# Remodelling a minibinder against an archaeal PadR protein

Target sequence: MPQGVPGGWGRGRGFMGSYLPLIILKLIKEKGSVHGYEIMKIVENLFETSVPPGMVYMYLRRMEHRGLVMSEWDTSSSPPRRIYKITPLGESYFSSVTQYLKILKKVLDYICEEC

Starting binder sequence: MSKKSKKKKELIELLEELIRYATPFIEFLRLLAGDDDGDDDPDDREVREAARAGIADILATIAALRRAIRSA

Structure prediction before any mutation:
């Protein structure tokens, strides 16, 4: 049994393993290029203390390792910061999942007609 | 047909469609999990395990939906 949820999603690991990486990939795709710290701030704002900041960074590293995103140093920043962009492979995976998201939206609309 | 019956039929059709389109989502998560490429880097173990849990949740949901649809 999980011990509780003090600033974490321990029992919500399925959400962190399914929708969080989609949210991160979407943010990168929509912005075209984005600093890692900006992604962490957006996720923190959406979920407050529920998503550990290190989790977002681990997903960014994992997604780059798997070829879904690429990164480089943005030396025009002070201090220099890591900037991320979606790859063609990442675009392909995101497009494939978008159909699932559209259907899920229809299910949610069925449940909540005024949402 | 009644409004209640039409809403039930619409919901069943949406759930069947959701099941059909779950495969691309599972494949995306399998890429993150990396189960069959021997990647055991401890720095990303938490996210690999989270992806596996995400897959398990989706598969369990699909199985439950299939049972519910058959019973309808």
């Amino acid at each position: 049994m999980p011990q509780g949820v003090p600033g974490g999603w321990g029992r919500g690991r399925g959400f962190m393993g399914s929708y969080l990486p989609l949210i991160i990939l979407k943010l990168i795709k929509e912005k075209g290029s984005v600093h890692g710290y900006e992604i962490m701030k957006i996720v923190e704002n959406l979920f407050e203390t529920s998503v550990p900041p290190g989790m977002v960074y681990m997903y960014l590293r994992r997604m780059e390792h798997r070829g879904l995103v690429m990164s480089e140093w943005d030396t025009s920043s002070s201090p220099p910061r890591r900037i991320y962009k979606i790859t063609p492979l990442g675009e392909s995976y995101f497009s494939s999942v978008t159909q699932y998201l559209k259907i899920l939206k229809k299910v949610l609309d069925y449940i909540c007609e005024e949402c | 047909m009644s409004k209640k019956s039409k809403k039930k039929k619409e919901l069943i059709e949406l759930l069947e469609e959701l099941i059909r389109y779950a495969t691309p989502f599972i494949e995306f998560l399998r890429l993150l999990a990396g189960d069959d490429d021997g990647d055991d880097d401890p720095d990303d173990r938490e996210v690999r395990e989270a992806a596996r849990a995400g897959i398990a949740d989706i598969l369990a949901t699909i199985a439950a939906l299939r049972r519910a649809i058959r019973s309808a």

The target is an archaeal protein containing a PadR transcription regulator N-terminal domain. The 72-residue binder lays its first helix along a largely hydrophobic surface that includes target L22, V97, Y100 and I103. Its acidic loop and second helix face target arginines R13, R61, R62 and R66.

All structures and binding effects here are computed predictions, so experiments might tell a different story. Each mutant is built on and compared with the running best, and its replacements carry forward only if it takes over that role.

## E17A/L29D

Q: Does E17A/L29D improve, impair or maintain binding?

A: It likely impairs it severely. Binder E17 originally touches target I103, and binder L29 target S18, but the mutant has no reliable bound arrangement. Partly burying an aspartate may be costly, though no contacts can confirm that.

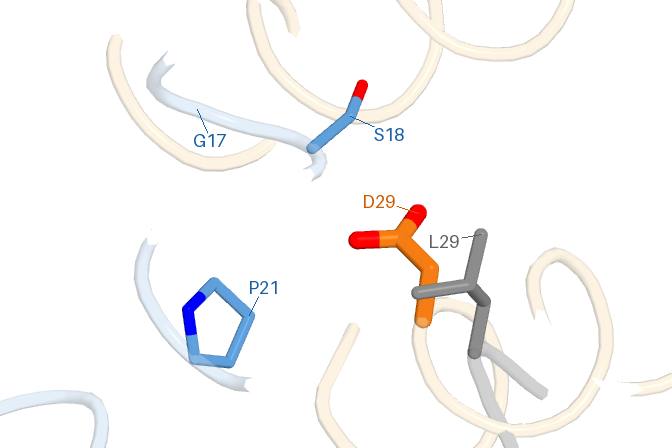
L29D beside target G17, S18 and P21, with the old side chain gray, the new one orange and target residues blue. Dashes in these pictures mark polar contacts in a single prediction; a bond that most other predictions lack is treated as absent in the text.

## L11F/L29M

Q: Is L11F/L29M harmful or helpful?

A: Neither, by prediction. F11 keeps target Y110 and adds V107, while M29 stays against target S18. Both remain hydrophobic, which probably suits these spots, although binder K7 loses its backbone hydrogen bond to target Y110.

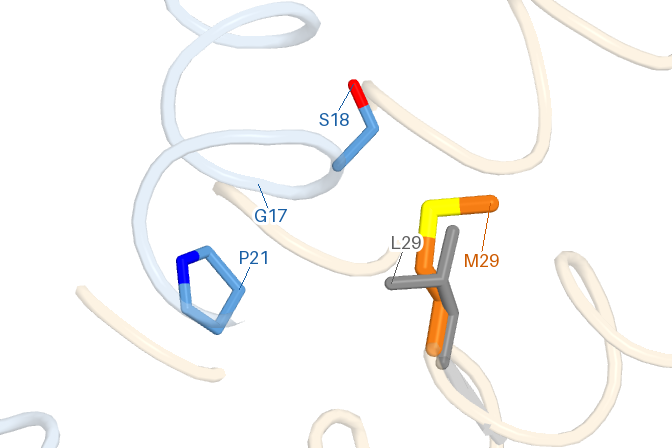
L29M near target G17, S18 and P21.

## E17M/G54T

Q: Does E17M/G54T make a better binder?

A: No, a worse one is predicted. M17 still meets target I103. Binder T54 presses against target S18, which loses contact with binder F25 and L29, suggesting that threonine crowds a space glycine leaves open.

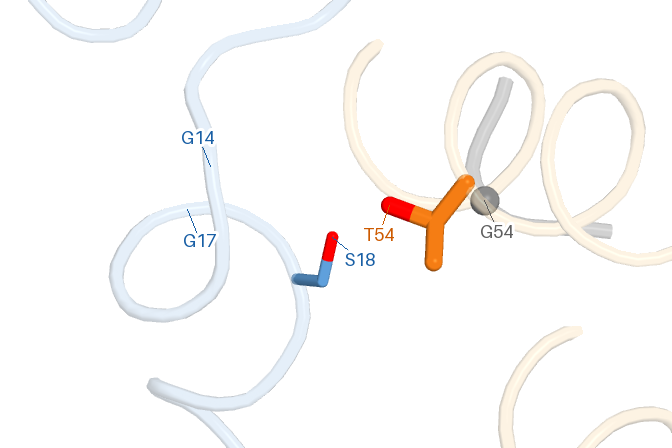
G54T near target G14, G17 and S18.

## D37L/D41F

Q: Good or bad for binding: D37L/D41F?

A: Neither good nor bad, as modelled. L37 gives up a salt bridge to target R66, and F41 leans on target R61 instead of pairing with its charge. These loop bridges seem dispensable.

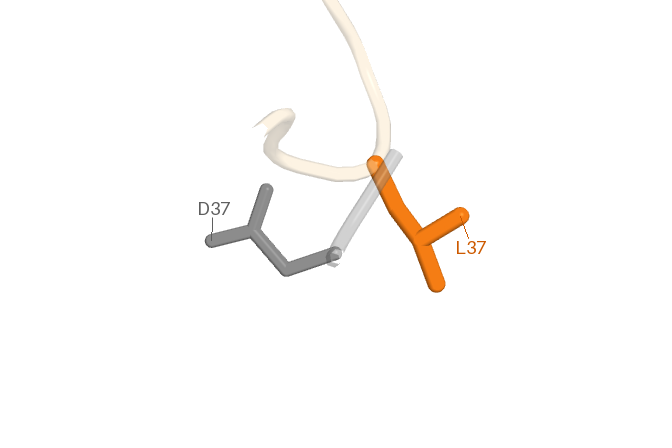
D37L, with the old binder laid onto the new pose.

## F25Y/D44A

Q: What is the binding consequence of F25Y/D44A?

A: Enhanced binding is predicted, and this becomes the running best. Y25 keeps its ring against target L22, V97 and Y100 while adding a hydrogen bond to the target S18 backbone. A44 trades a salt bridge with target R62 for contact with M58, and binder L32 now reaches target Y59, R62 and M63. Either replacement could be responsible.

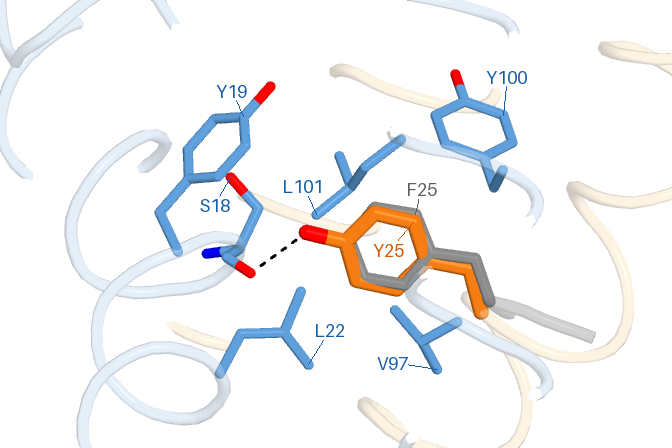
F25Y among target S18, L22, V97 and Y100.

## E17Q/A50D

Q: Will E17Q/A50D improve, impair or maintain binding?

A: It likely maintains it. Q17 retains target I103. D50 leaves target M16 for a salt bridge to R13 and a hydrogen bond to Y59. Binder L32 loses its packing against target Y59 and R62, perhaps cancelling the gain.

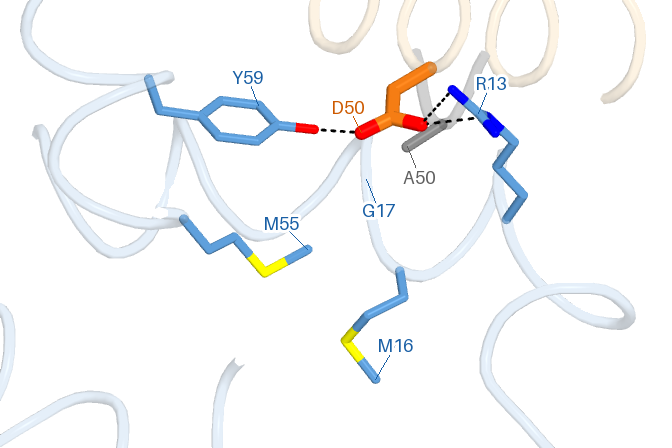
A50D near target R13, M16 and Y59.

## L18K/A22I/D57Q

Q: Is L18K/A22I/D57Q harmful or helpful?

A: Very harmful, the prediction says. Binder L18 nestles among target Y100, I103 and L104; lysine keeps only I103 and hydrogen-bonds to target Q99. I22 retains target Y100, and Q57 bonds to the target F15 backbone. Losing leucine's hydrophobic fit is the likeliest cause.

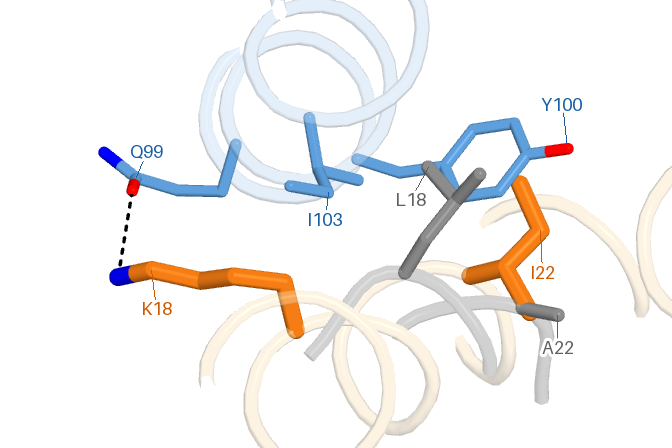
L18K/A22I near target Q99, Y100 and I103, with the old binder laid onto the new pose.

## K7E/A44V/A50L

Q: Does K7E/A44V/A50L make a better binder?

A: No, predicted binding is about the same. E7 lets go of target Y110 and E113, and V44 of target M58. L50 extends from target M16 to R13 and M55, so its larger hydrophobic surface may compensate.

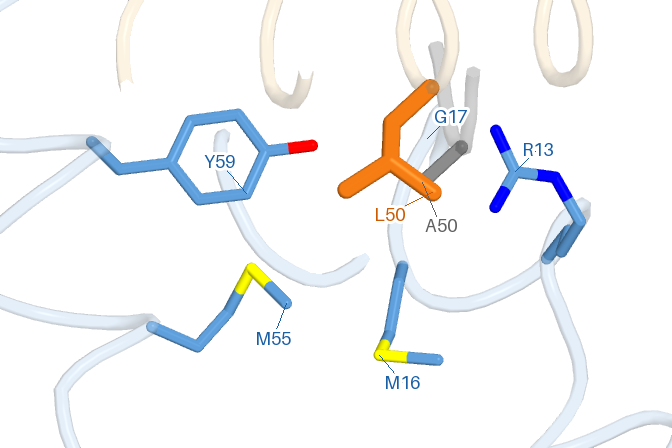
A50L near target R13, M16 and M55.

## A22V/A33R

Q: Good or bad for binding: A22V/A33R?

A: Neither, as computed. V22 touches target Y100 as alanine does, and R33 keeps a hydrogen bond to target R62 through its backbone, which needs no particular side chain. Extra loop salt bridges bring no evident benefit.

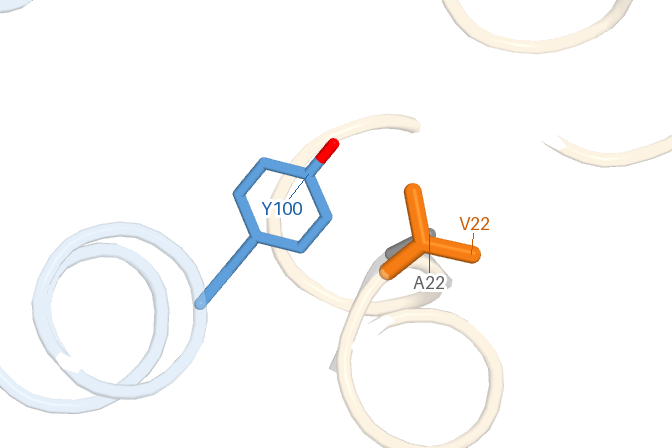
A22V beside target Y100.

## E17M/L29K

Q: How does E17M/L29K affect binding?

A: Predicted binding is essentially unaltered. M17 stays on target I103. K29 replaces leucine's packing against target S18 with a hydrogen bond to that residue's backbone, while binder Y25 loses its own, possibly an even exchange.

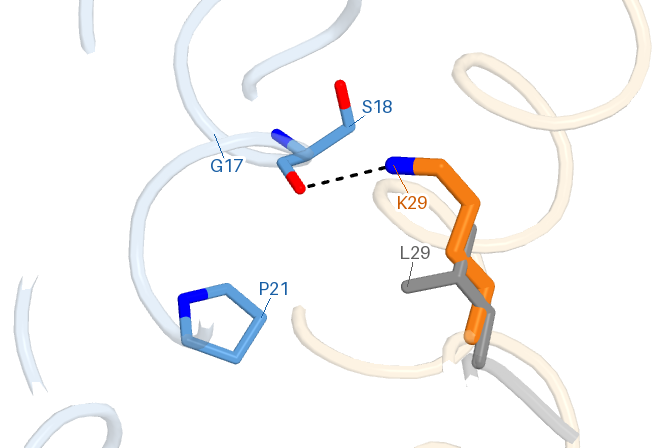
L29K near target G17, S18 and P21.

## L18E/G54S

Q: Does L18E/G54S improve, impair or maintain binding?

A: It likely impairs it greatly. E18 loses target L104 and brings a charge to a hydrophobic patch. Binder S54 adds hydrogen bonds to target G14 and S18, but these apparently cannot compensate, and its added bulk may also hurt.

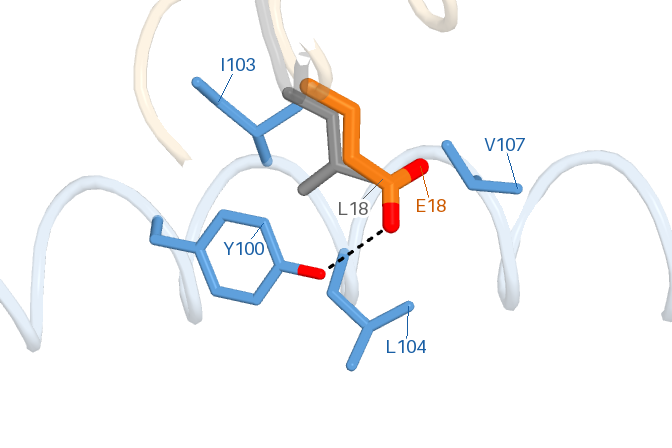
L18E near target Y100, I103 and L104.

## L18A/Y21W/V47W

Q: Is L18A/Y21W/V47W harmful or helpful?

A: Very harmful, as modelled. A18 falls short of target Y100 and L104. W21 adds target S96, while W47 shifts from target Y59 toward P52 and G54, and binder D43 and A44 lose target M58. Both a cavity at 18 and crowding at 47 are plausible.

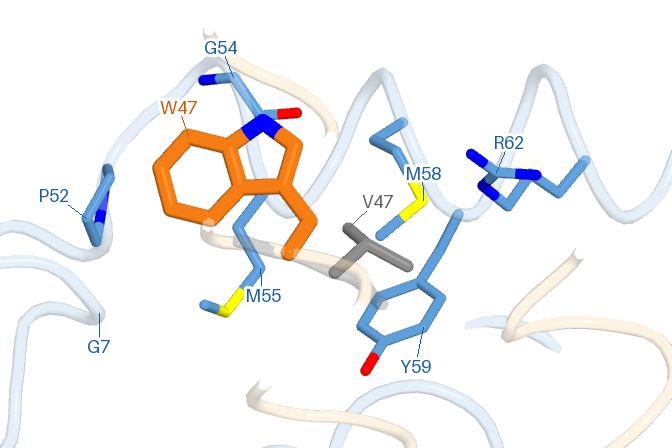
V47W near target P52, G54, M55, M58 and Y59.

## L18V/F28Y

Q: Does L18V/F28Y make a better binder?

A: No, a far worse one is expected. The shorter V18 misses target L104. Y28 keeps target L68 and Y93 but loses P21, L22, L25 and V97, suggesting that this greasy pocket accommodates a hydroxyl poorly. Either loss could dominate.

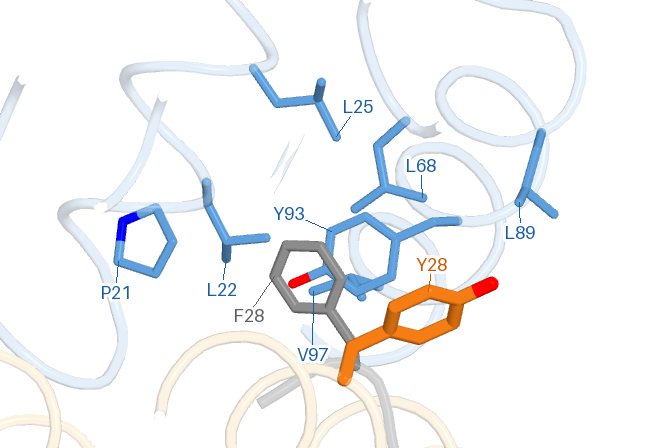
F28Y with target P21, L22, L25, L68, Y93 and V97.

## A22P/D39I/A51P

Q: Good or bad for binding: A22P/D39I/A51P?

A: Bad, by prediction. P22 retains target Y100, P51 settles against target Y59, and I39 drops a marginal contact with target R62. Binder D43 and A44 slip off target M58. Both prolines sit in helices and cannot donate backbone hydrogen bonds, so distortion is a reasonable guess.

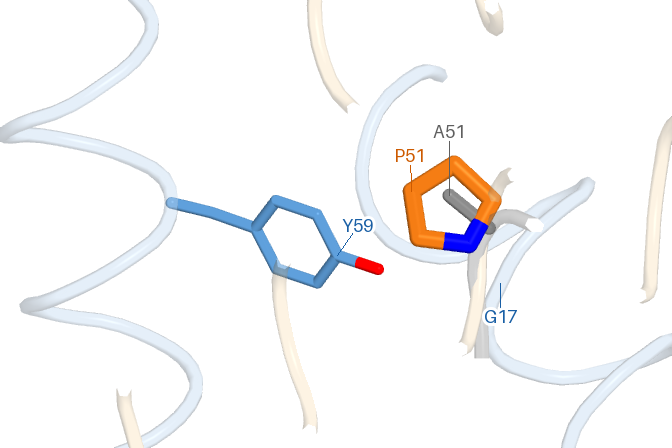
A51P near target G17 and Y59.

## Y25F/L32N/A33S

Q: What does Y25F/L32N/A33S do to binding?

A: Reduced binding is predicted. F25 lacks the hydroxyl that bonds to target S18. Polar N32 keeps target Y59 but loses P21 and M63, and neither N32 nor S33 retains its backbone bond to target R62. All these losses may contribute.

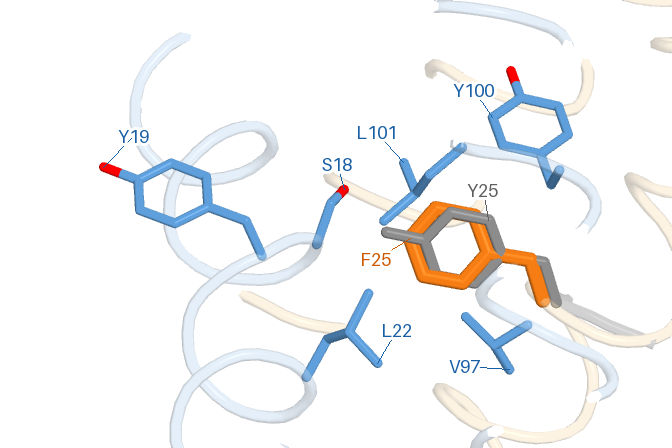
Y25F among target S18, L22, V97 and Y100.

## E46Q/E49A/L65S

Q: Will E46Q/E49A/L65S improve, impair or maintain binding?

A: It likely improves it, and becomes the running best. Q46 keeps target M55, A49 gives up a salt bridge to target R13, and binder position 65 has no lasting contact before or after. The contacts do not explain the gain; less repulsion within the acidic binder is one possibility.

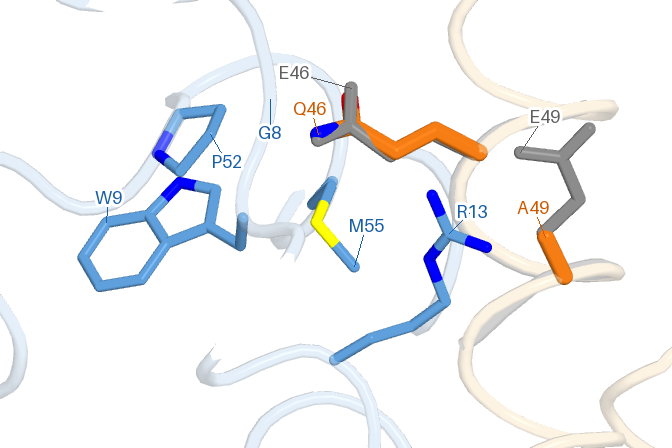
E46Q/E49A near target W9, R13, P52 and M55.

## L31M/D41S/A50D

Q: Is L31M/D41S/A50D harmful or helpful?

A: Neither, the prediction suggests. M31 adds target L68 to leucine's contacts with R66 and Y93. S41 loses the salt bridge to target R61, while D50 leaves target M16 to form one with R13, perhaps balancing out.

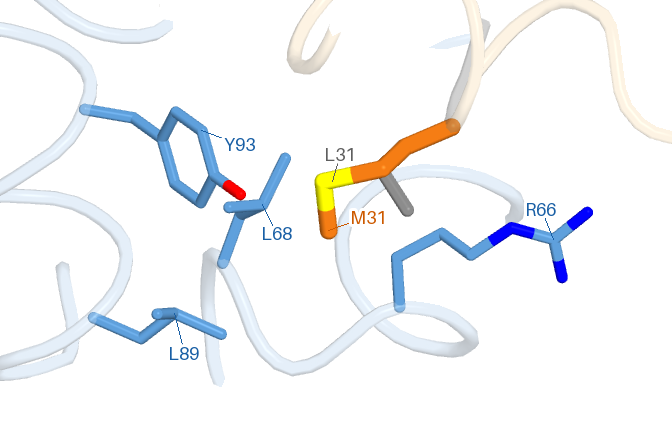
L31M near target R66, L68, L89 and Y93.

## E17Q/L31M/D43S

Q: Does E17Q/L31M/D43S make a better binder?

A: No, it is predicted to be much the same. M31 again gains target L68. Q17 retains target I103, and S43 target G54 and M58, so neither position appears to need its negative charge.

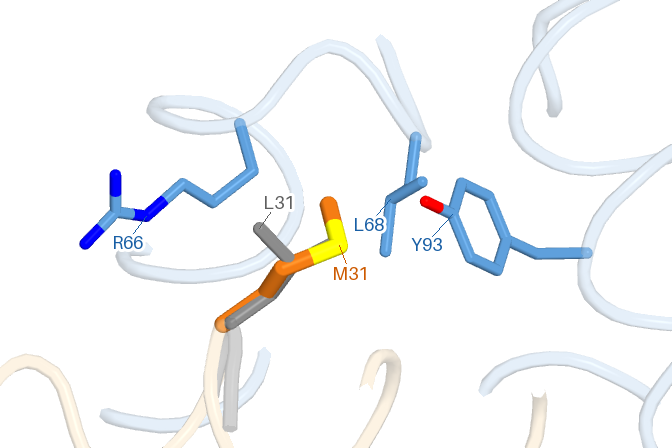
L31M beside target R66, L68 and Y93.

## Y25W/D43A

Q: Good or bad for binding: Y25W/D43A?

A: Bad, as computed. W25 keeps the hydrogen bond to target S18 and adds Y19 and L101, but binder I58 loses target Y100. A43 preserves aspartate's contacts, which points tentatively to an oversized ring at 25.

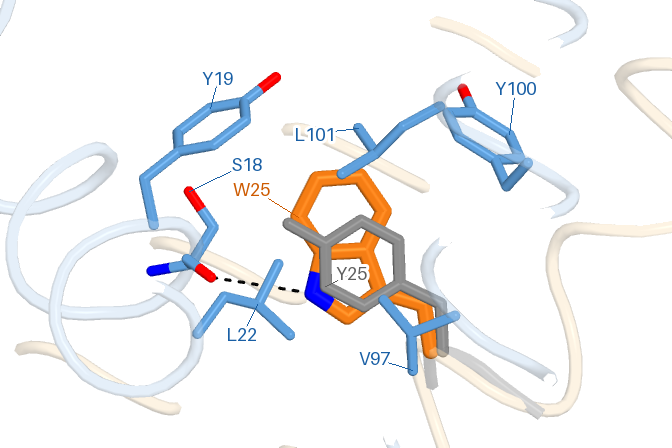
Y25W among target S18, Y19, Y100 and L101.

## The final design: F25Y/D44A/E46Q/E49A/L65S

The overall best combines F25Y/D44A with E46Q/E49A/L65S. It is predicted to bind far better than the starting design, with a confidently modelled interface.

Final binder sequence: MSKKSKKKKELIELLEELIRYATPYIEFLRLLAGDDDGDDDPDARQVRAAARAGIADILATIAASRRAIRSA

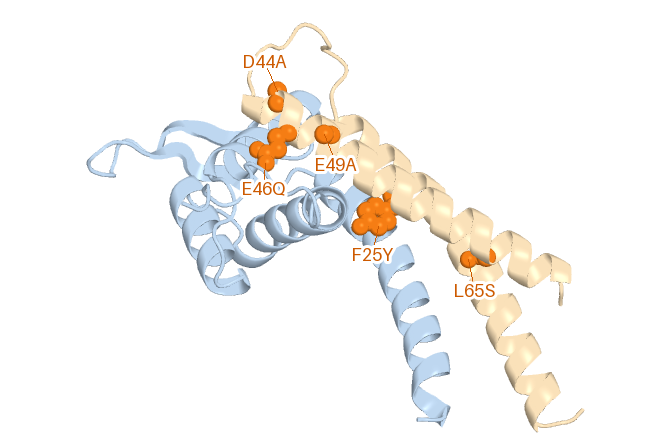
The final complex, with the target pale blue, the binder pale orange and side chains that differ from the start as orange spheres.

## What this target wants

The predictions favor a first helix with closely fitted hydrophobic side chains. That means leucine at binder position 18, against target Y100, I103 and L104: every mutant replacing it fares far worse, though always alongside other replacements. They also favor phenylalanine at 28 in the pocket around target L22 and L25, tyrosine at 25 within bonding reach of target S18, and leucine at 32 against target P21 and M63.

On the binder's second helix, they favor alanine at 44, neutral residues at 46 and 49, and glycine at 54, though none is tested alone. Binder position 17 and the loop's acidic residues are generally forgiving, and extra salt bridges bring no clear predicted gain. The things to avoid appear to be charged or shorter side chains at 18, a hydroxyl at 28, aspartate at 29, tryptophan at 25 or 47, and prolines introduced into the helices.